Designing a nanobody against the bacterial toxin Y4kP

The surface of toxin Y4kP that this nanobody covers is mostly helical, with a short stretch of strand and loop near the start of the chain. It mixes charged, polar and hydrophobic side chains.

Target sequence: MRLVWTRRALTDIDGIFAYVAAENPDSAERLTREIEARVQTLADHPEAGRPGRVEGTREFVVTGTPYILPYRVREGRVEILAVLHAARGWPNRF

Starting nanobody: DVQLVESGGGLVQAGGSLRLSCAASGFTLGDYSMYWGRQAPGKGREWVSFIGIDGGVTAYASSVKGRFTISRDNAKNTLYLQMNNLKPEDTALYYCAKENLERIRRFDSWGQGTQVTVSS

All structures and outcomes here come from computation, not from measurement. Each mutant is built on and compared with the reference, the best design so far. Mutations are always in the nanobody, which is numbered sequentially rather than by an antibody scheme.

1. L101H, in CDR3, is predicted to bind more tightly and becomes the reference. Histidine rests against target L10, as leucine does. Binder R106 no longer sits near target R33, so reduced repulsion may contribute, but the contacts at position 101 offer no explanation.

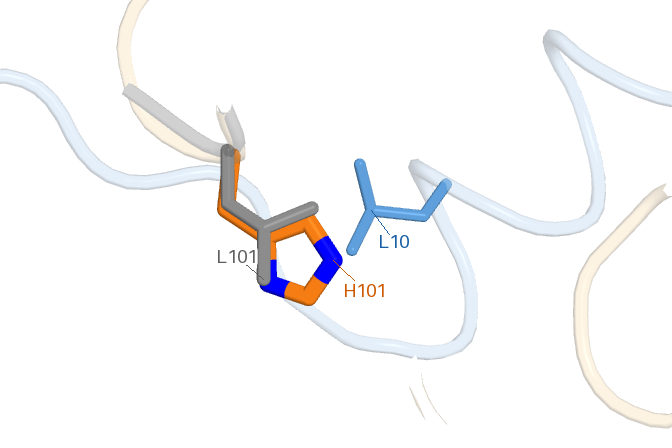
L101H beside target L10, with the old side chain in gray, the new one in orange and the target in blue. Throughout, dashed lines are the polar contacts of just the one model drawn; the description keeps to bonds found in a majority of the models.

2. With R105Y in CDR3, computed binding goes down. Arginine lies against target F17, T32 and R33, hydrogen-bonds to the last two and forms a salt bridge with target E29. In this setting tyrosine touches only T32, which probably explains the loss.

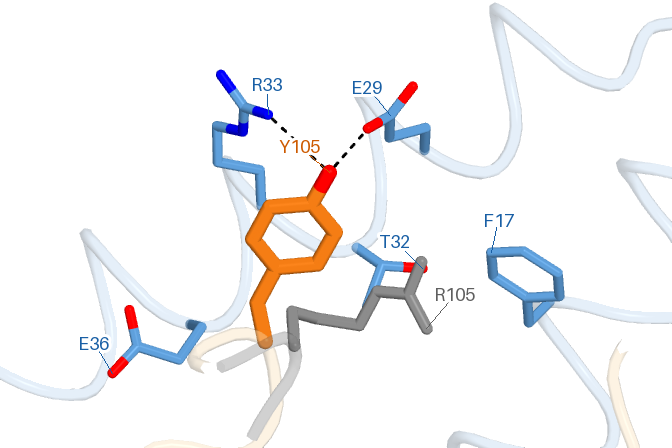
R105Y among target F17, E29, T32, R33 and E36.

3. V57P in CDR2 and N100S in CDR3 have a positive predicted effect, and both are kept. Proline covers target D14 and A18 just as valine does, and position 100 has no stable contact before or after. A change in loop shape or stiffness is possible, but neither mutation can be credited alone.

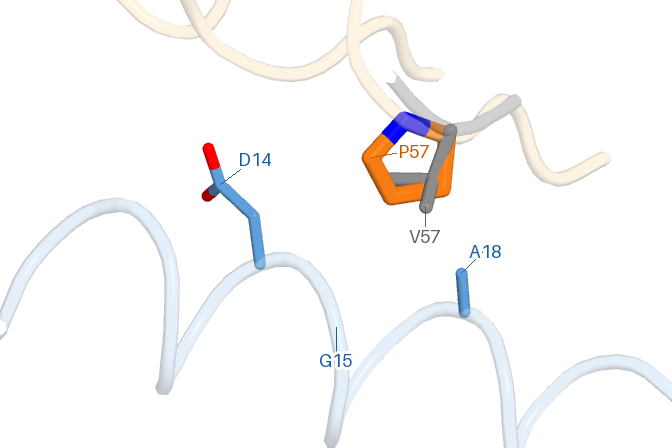
V57P beside target D14, G15 and A18.

4. The mutant carrying D54H in CDR2 and E99R in CDR3 is less likely to bind, by the model. R99 turns a repulsion with target D14 into a salt bridge. However, position 54 trades its salt bridge with target R7 for a hydrogen bond and packing, and binder R103 loses its hydrogen bond to target Q40. These losses may outweigh the new charge pair.

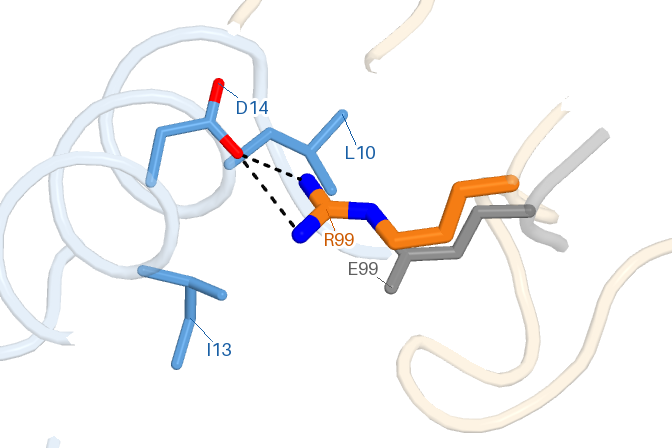
E99R near target L10, I13 and D14.

5. A59S, in CDR2, is predicted to bind much more weakly. Both side chains touch target F17, but a hydroxyl may be poorly suited to that nonpolar ring. Binder K65 also loses its hydrogen bond to the backbone of target A22, while binder I53 gains contact with target T11.

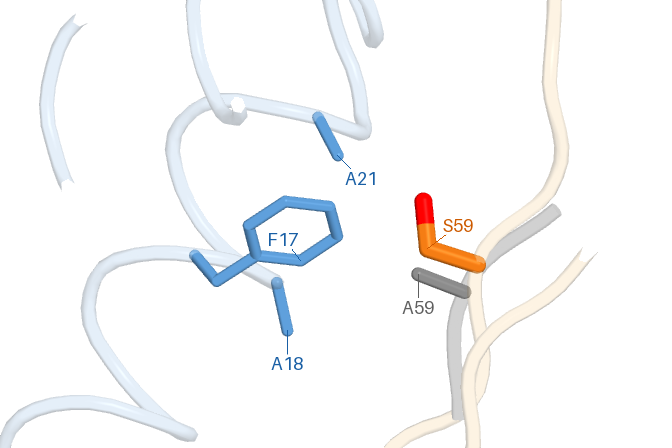
A59S beside target F17, A18 and A21.

6. G30A in CDR1 with I53N in CDR2 sends computed binding sharply down. Isoleucine sits against target L10 and makes a backbone hydrogen bond with target D14, whereas asparagine only grazes D14. Target R7 loses both a faint contact with position 30 and its salt bridge with binder D54. Lost hydrophobic packing is a plausible cause, though the two mutations cannot be separated.

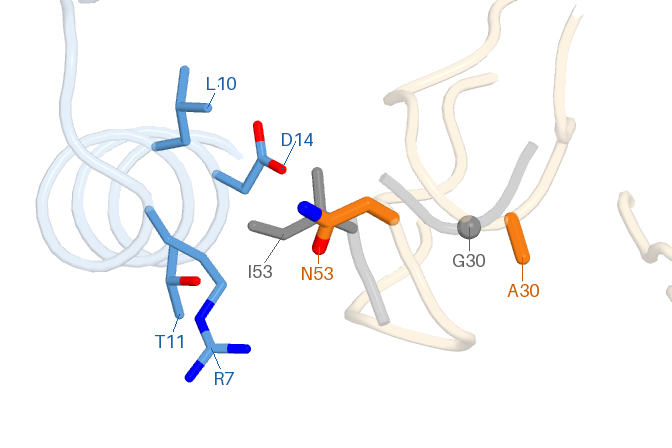
I53N and G30A with target R7, L10, T11 and D14.

7. For P57S with H101F, the predicted effect is negative. F101 stays on target L10 and adds a hydrogen bond between its backbone and that of target W5, and new packing appears at target T11 and R2. Yet S57 lets go of target A18, and binder D54 loses its bridge to target R7. The gains apparently do not compensate.

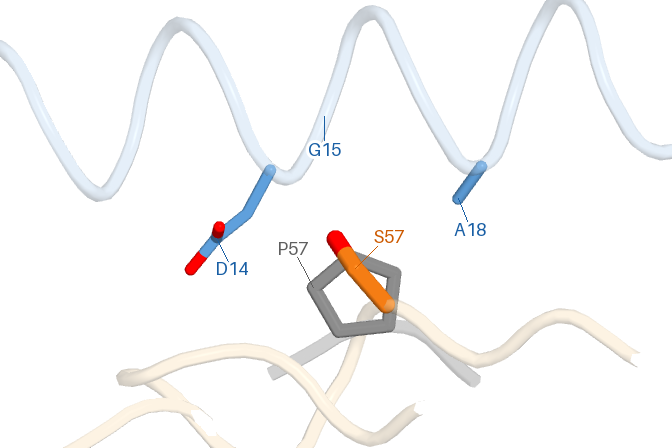
P57S beside target D14, G15 and A18.

8. F50P in CDR2 and I104V in CDR3 make the nanobody far less likely to bind, by the model. Position 50 keeps target F17 but loses target D14, while valine retains isoleucine's partners, target W5, I13 and E36. Proline may distort the backbone, or the smaller side chains may fill the interface less well.

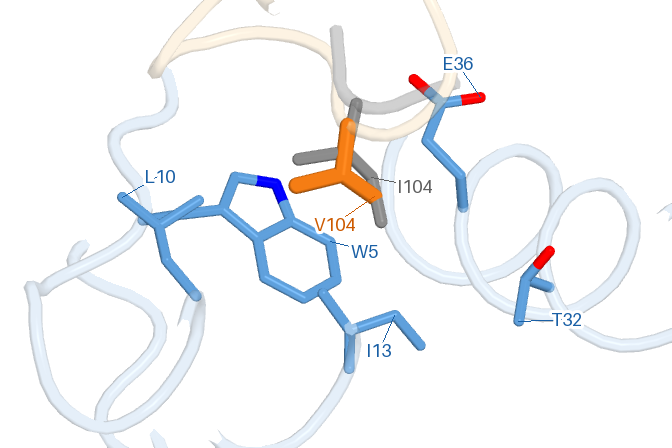
I104V among target W5, L10, I13, T32 and E36.

9. D31W, in CDR1, is predicted to bind more weakly. Aspartate forms a salt bridge with target R7, and tryptophan finds no lasting contact. The missing charge pair is the likely cost.

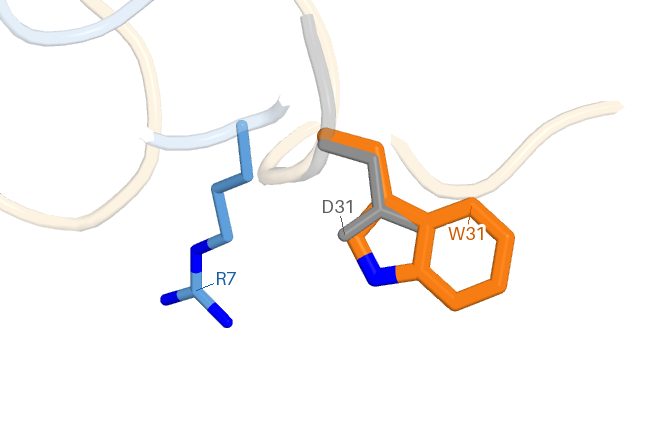
D31W near target R7.

10. I53H, together with R103L in CDR3, has a strongly negative predicted effect. In the reference, I53 meets target L10 and D14, while R103 lies along target E36 and Q40, with a salt bridge to the first and a hydrogen bond to the second. The model cannot place this mutant reliably, so there are no new contacts to interpret.

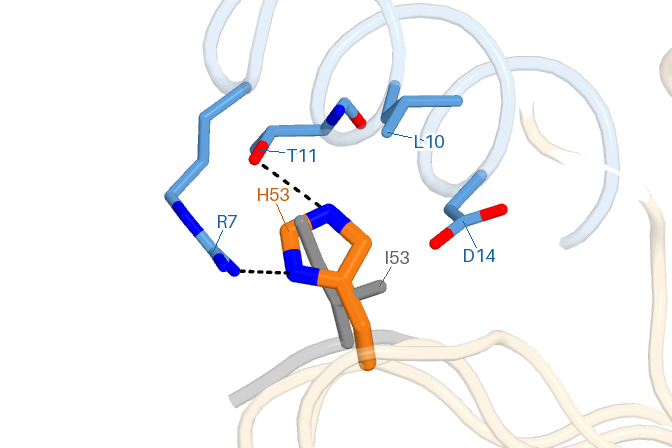
I53H with target R7, L10, T11 and D14.

11. With D31S and R103Y, computed binding goes down. Serine only brushes target R7, and tyrosine keeps its packing against target Q40 but leaves target E36. Two salt bridges disappear, and new backbone hydrogen bonds involving binder E102 and I104 seem unable to replace them.

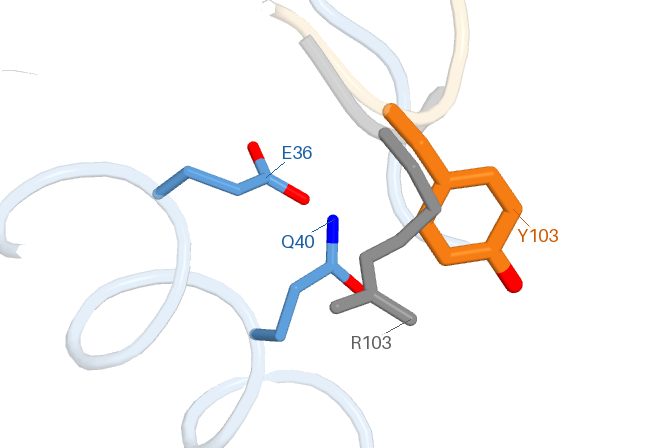
R103Y beside target E36 and Q40.

12. D31Y is less likely to bind, by the model. Like tryptophan, tyrosine gives up the salt bridge with target R7 and settles on nothing else. This supports the inference that charge matters more than bulk here.

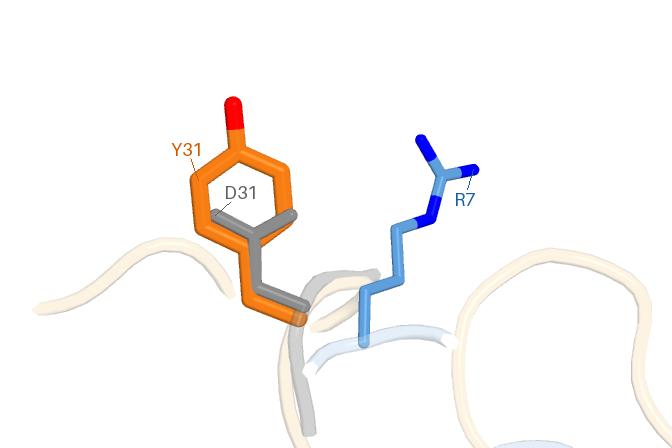
D31Y near target R7.

13. I104F is predicted to bind far more weakly. The ring still meets target W5 and E36 but loses target I13, and neighboring binder R103 loses its hold on E36 and its hydrogen bond to target Q40. Phenylalanine probably fits this site poorly and displaces the loop.

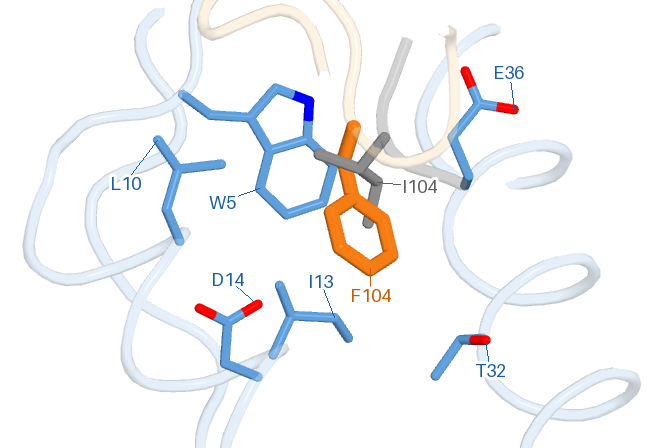
I104F among target W5, L10, I13, D14, T32 and E36.

14. With F50K and R105Y, computed binding goes up, and both enter the reference. Lysine preserves the packing against target D14 and F17 and adds a salt bridge to D14. Y105 lies against target T32 and R33, as the reference's arginine does, and also packs and hydrogen-bonds with target E29. Binder I104 extends to target T32 and I35, although hydrogen bonds to target R33 and Q40 are lost. Since R105Y alone is unfavorable in mutant 2, either lysine drives the gain or tyrosine's value depends on its surroundings.

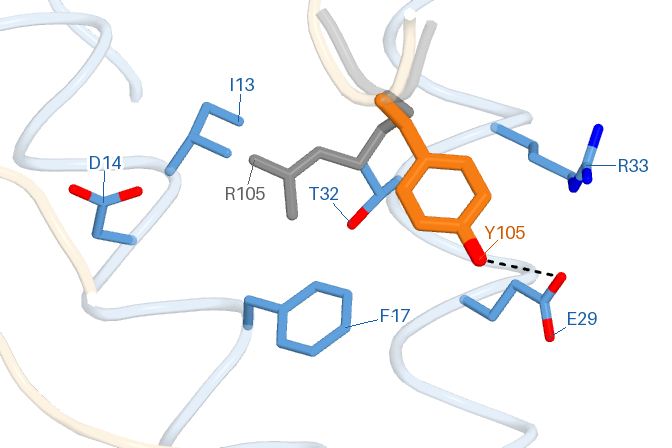
R105Y among target I13, D14, F17, E29, T32 and R33.

15. K50Y has a strongly negative predicted effect. It removes the charge that pairs with target D14, and no dependable complex is modelled. Charge may not be the whole explanation, because earlier references accommodate an uncharged phenylalanine here.

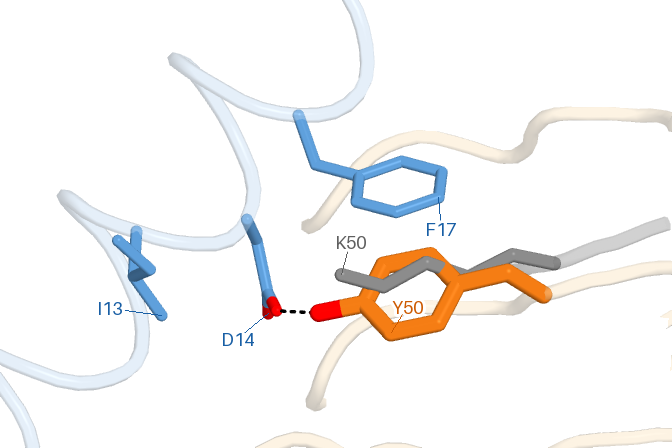
K50Y near target I13, D14 and F17.

16. L29I, in CDR1, leaves computed binding essentially unchanged and is not kept. Neither side chain has a stable contact with the target, and a new contact between binder I53 and target T11 brings no evident benefit.

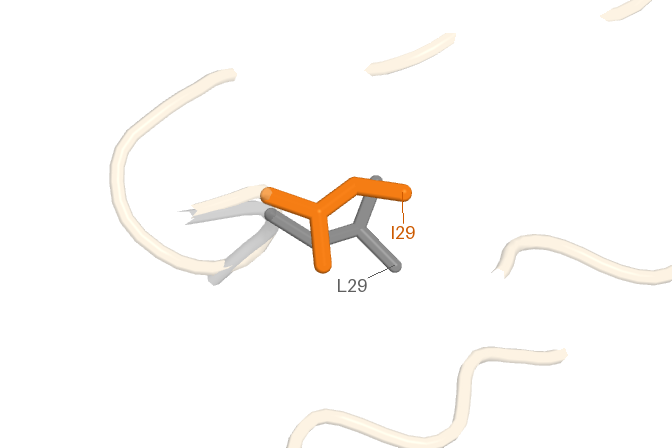
L29I, with no target residue near enough to draw.

17. I53L, paired with F107L in CDR3, is much less likely to bind, by the model. L53 keeps the contacts with target L10 and D14 and adds target R7. Position 107 has no steady partner on the target either way, yet binder I104 loses target T32 and I35. F107 may support the CDR3 loop from within, though this pair does not isolate its role.

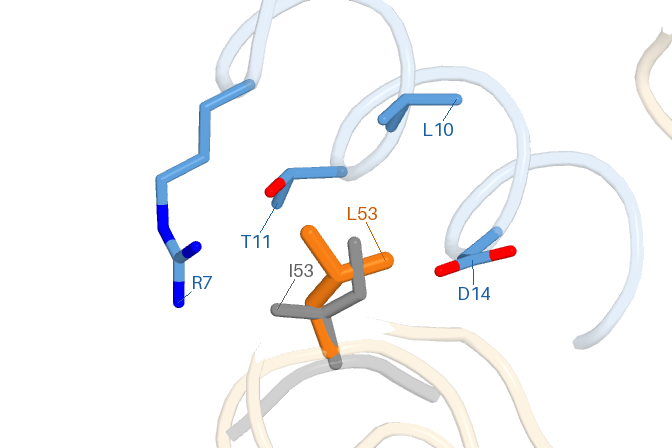
I53L with target R7, L10, T11 and D14.

The best design is mutant 14, which carries F50K, V57P, N100S, L101H and R105Y. It is predicted to bind far more tightly than the starting nanobody, and its interface is modelled with confidence.

Final sequence: DVQLVESGGGLVQAGGSLRLSCAASGFTLGDYSMYWGRQAPGKGREWVSKIGIDGGPTAYASSVKGRFTISRDNAKNTLYLQMNNLKPEDTALYYCAKESHERIYRFDSWGQGTQVTVSS

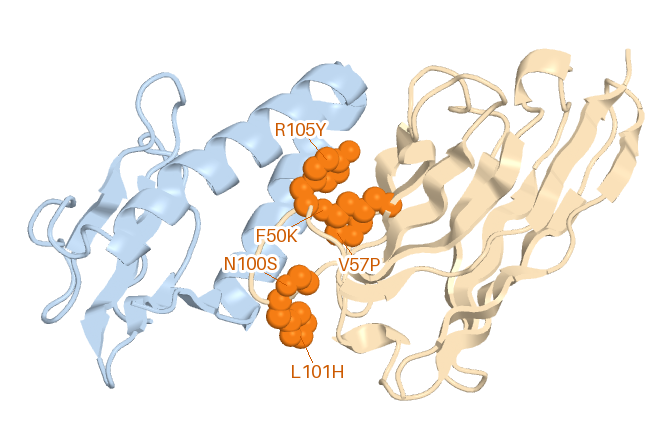
The final complex, with the target in pale blue, the nanobody in pale orange and side chains that differ from the start as orange spheres.

Against this target, the predictions favor close hydrophobic packing combined with complementary charges. For packing, they favor isoleucine at binder position 104, against target W5, I13 and I35, and a small nonpolar alanine at 59, against target F17, which binder W47 also covers. Binder I53 and H101 cover target L10. Every mutant that replaces I53 fares much worse, although each carries a second mutation.

For charge, they favor acidic binder residues at 31 and 54 facing target R7, lysine at 50 facing target D14, and arginine at 103 facing target E36. Single mutations support D31 and K50, while the evidence for D54 and R103 comes from pairs. Binder P57, S100 and Y105 likewise show a benefit only in combination.

The predictions argue against aromatic rings at binder positions 31 and 104, serine at 59 and tyrosine at 50, and they suggest caution with proline at 50 or a smaller residue at 107. They also give little reason to add a new contact at the expense of the salt bridges to target R7 or the fit around binder I104.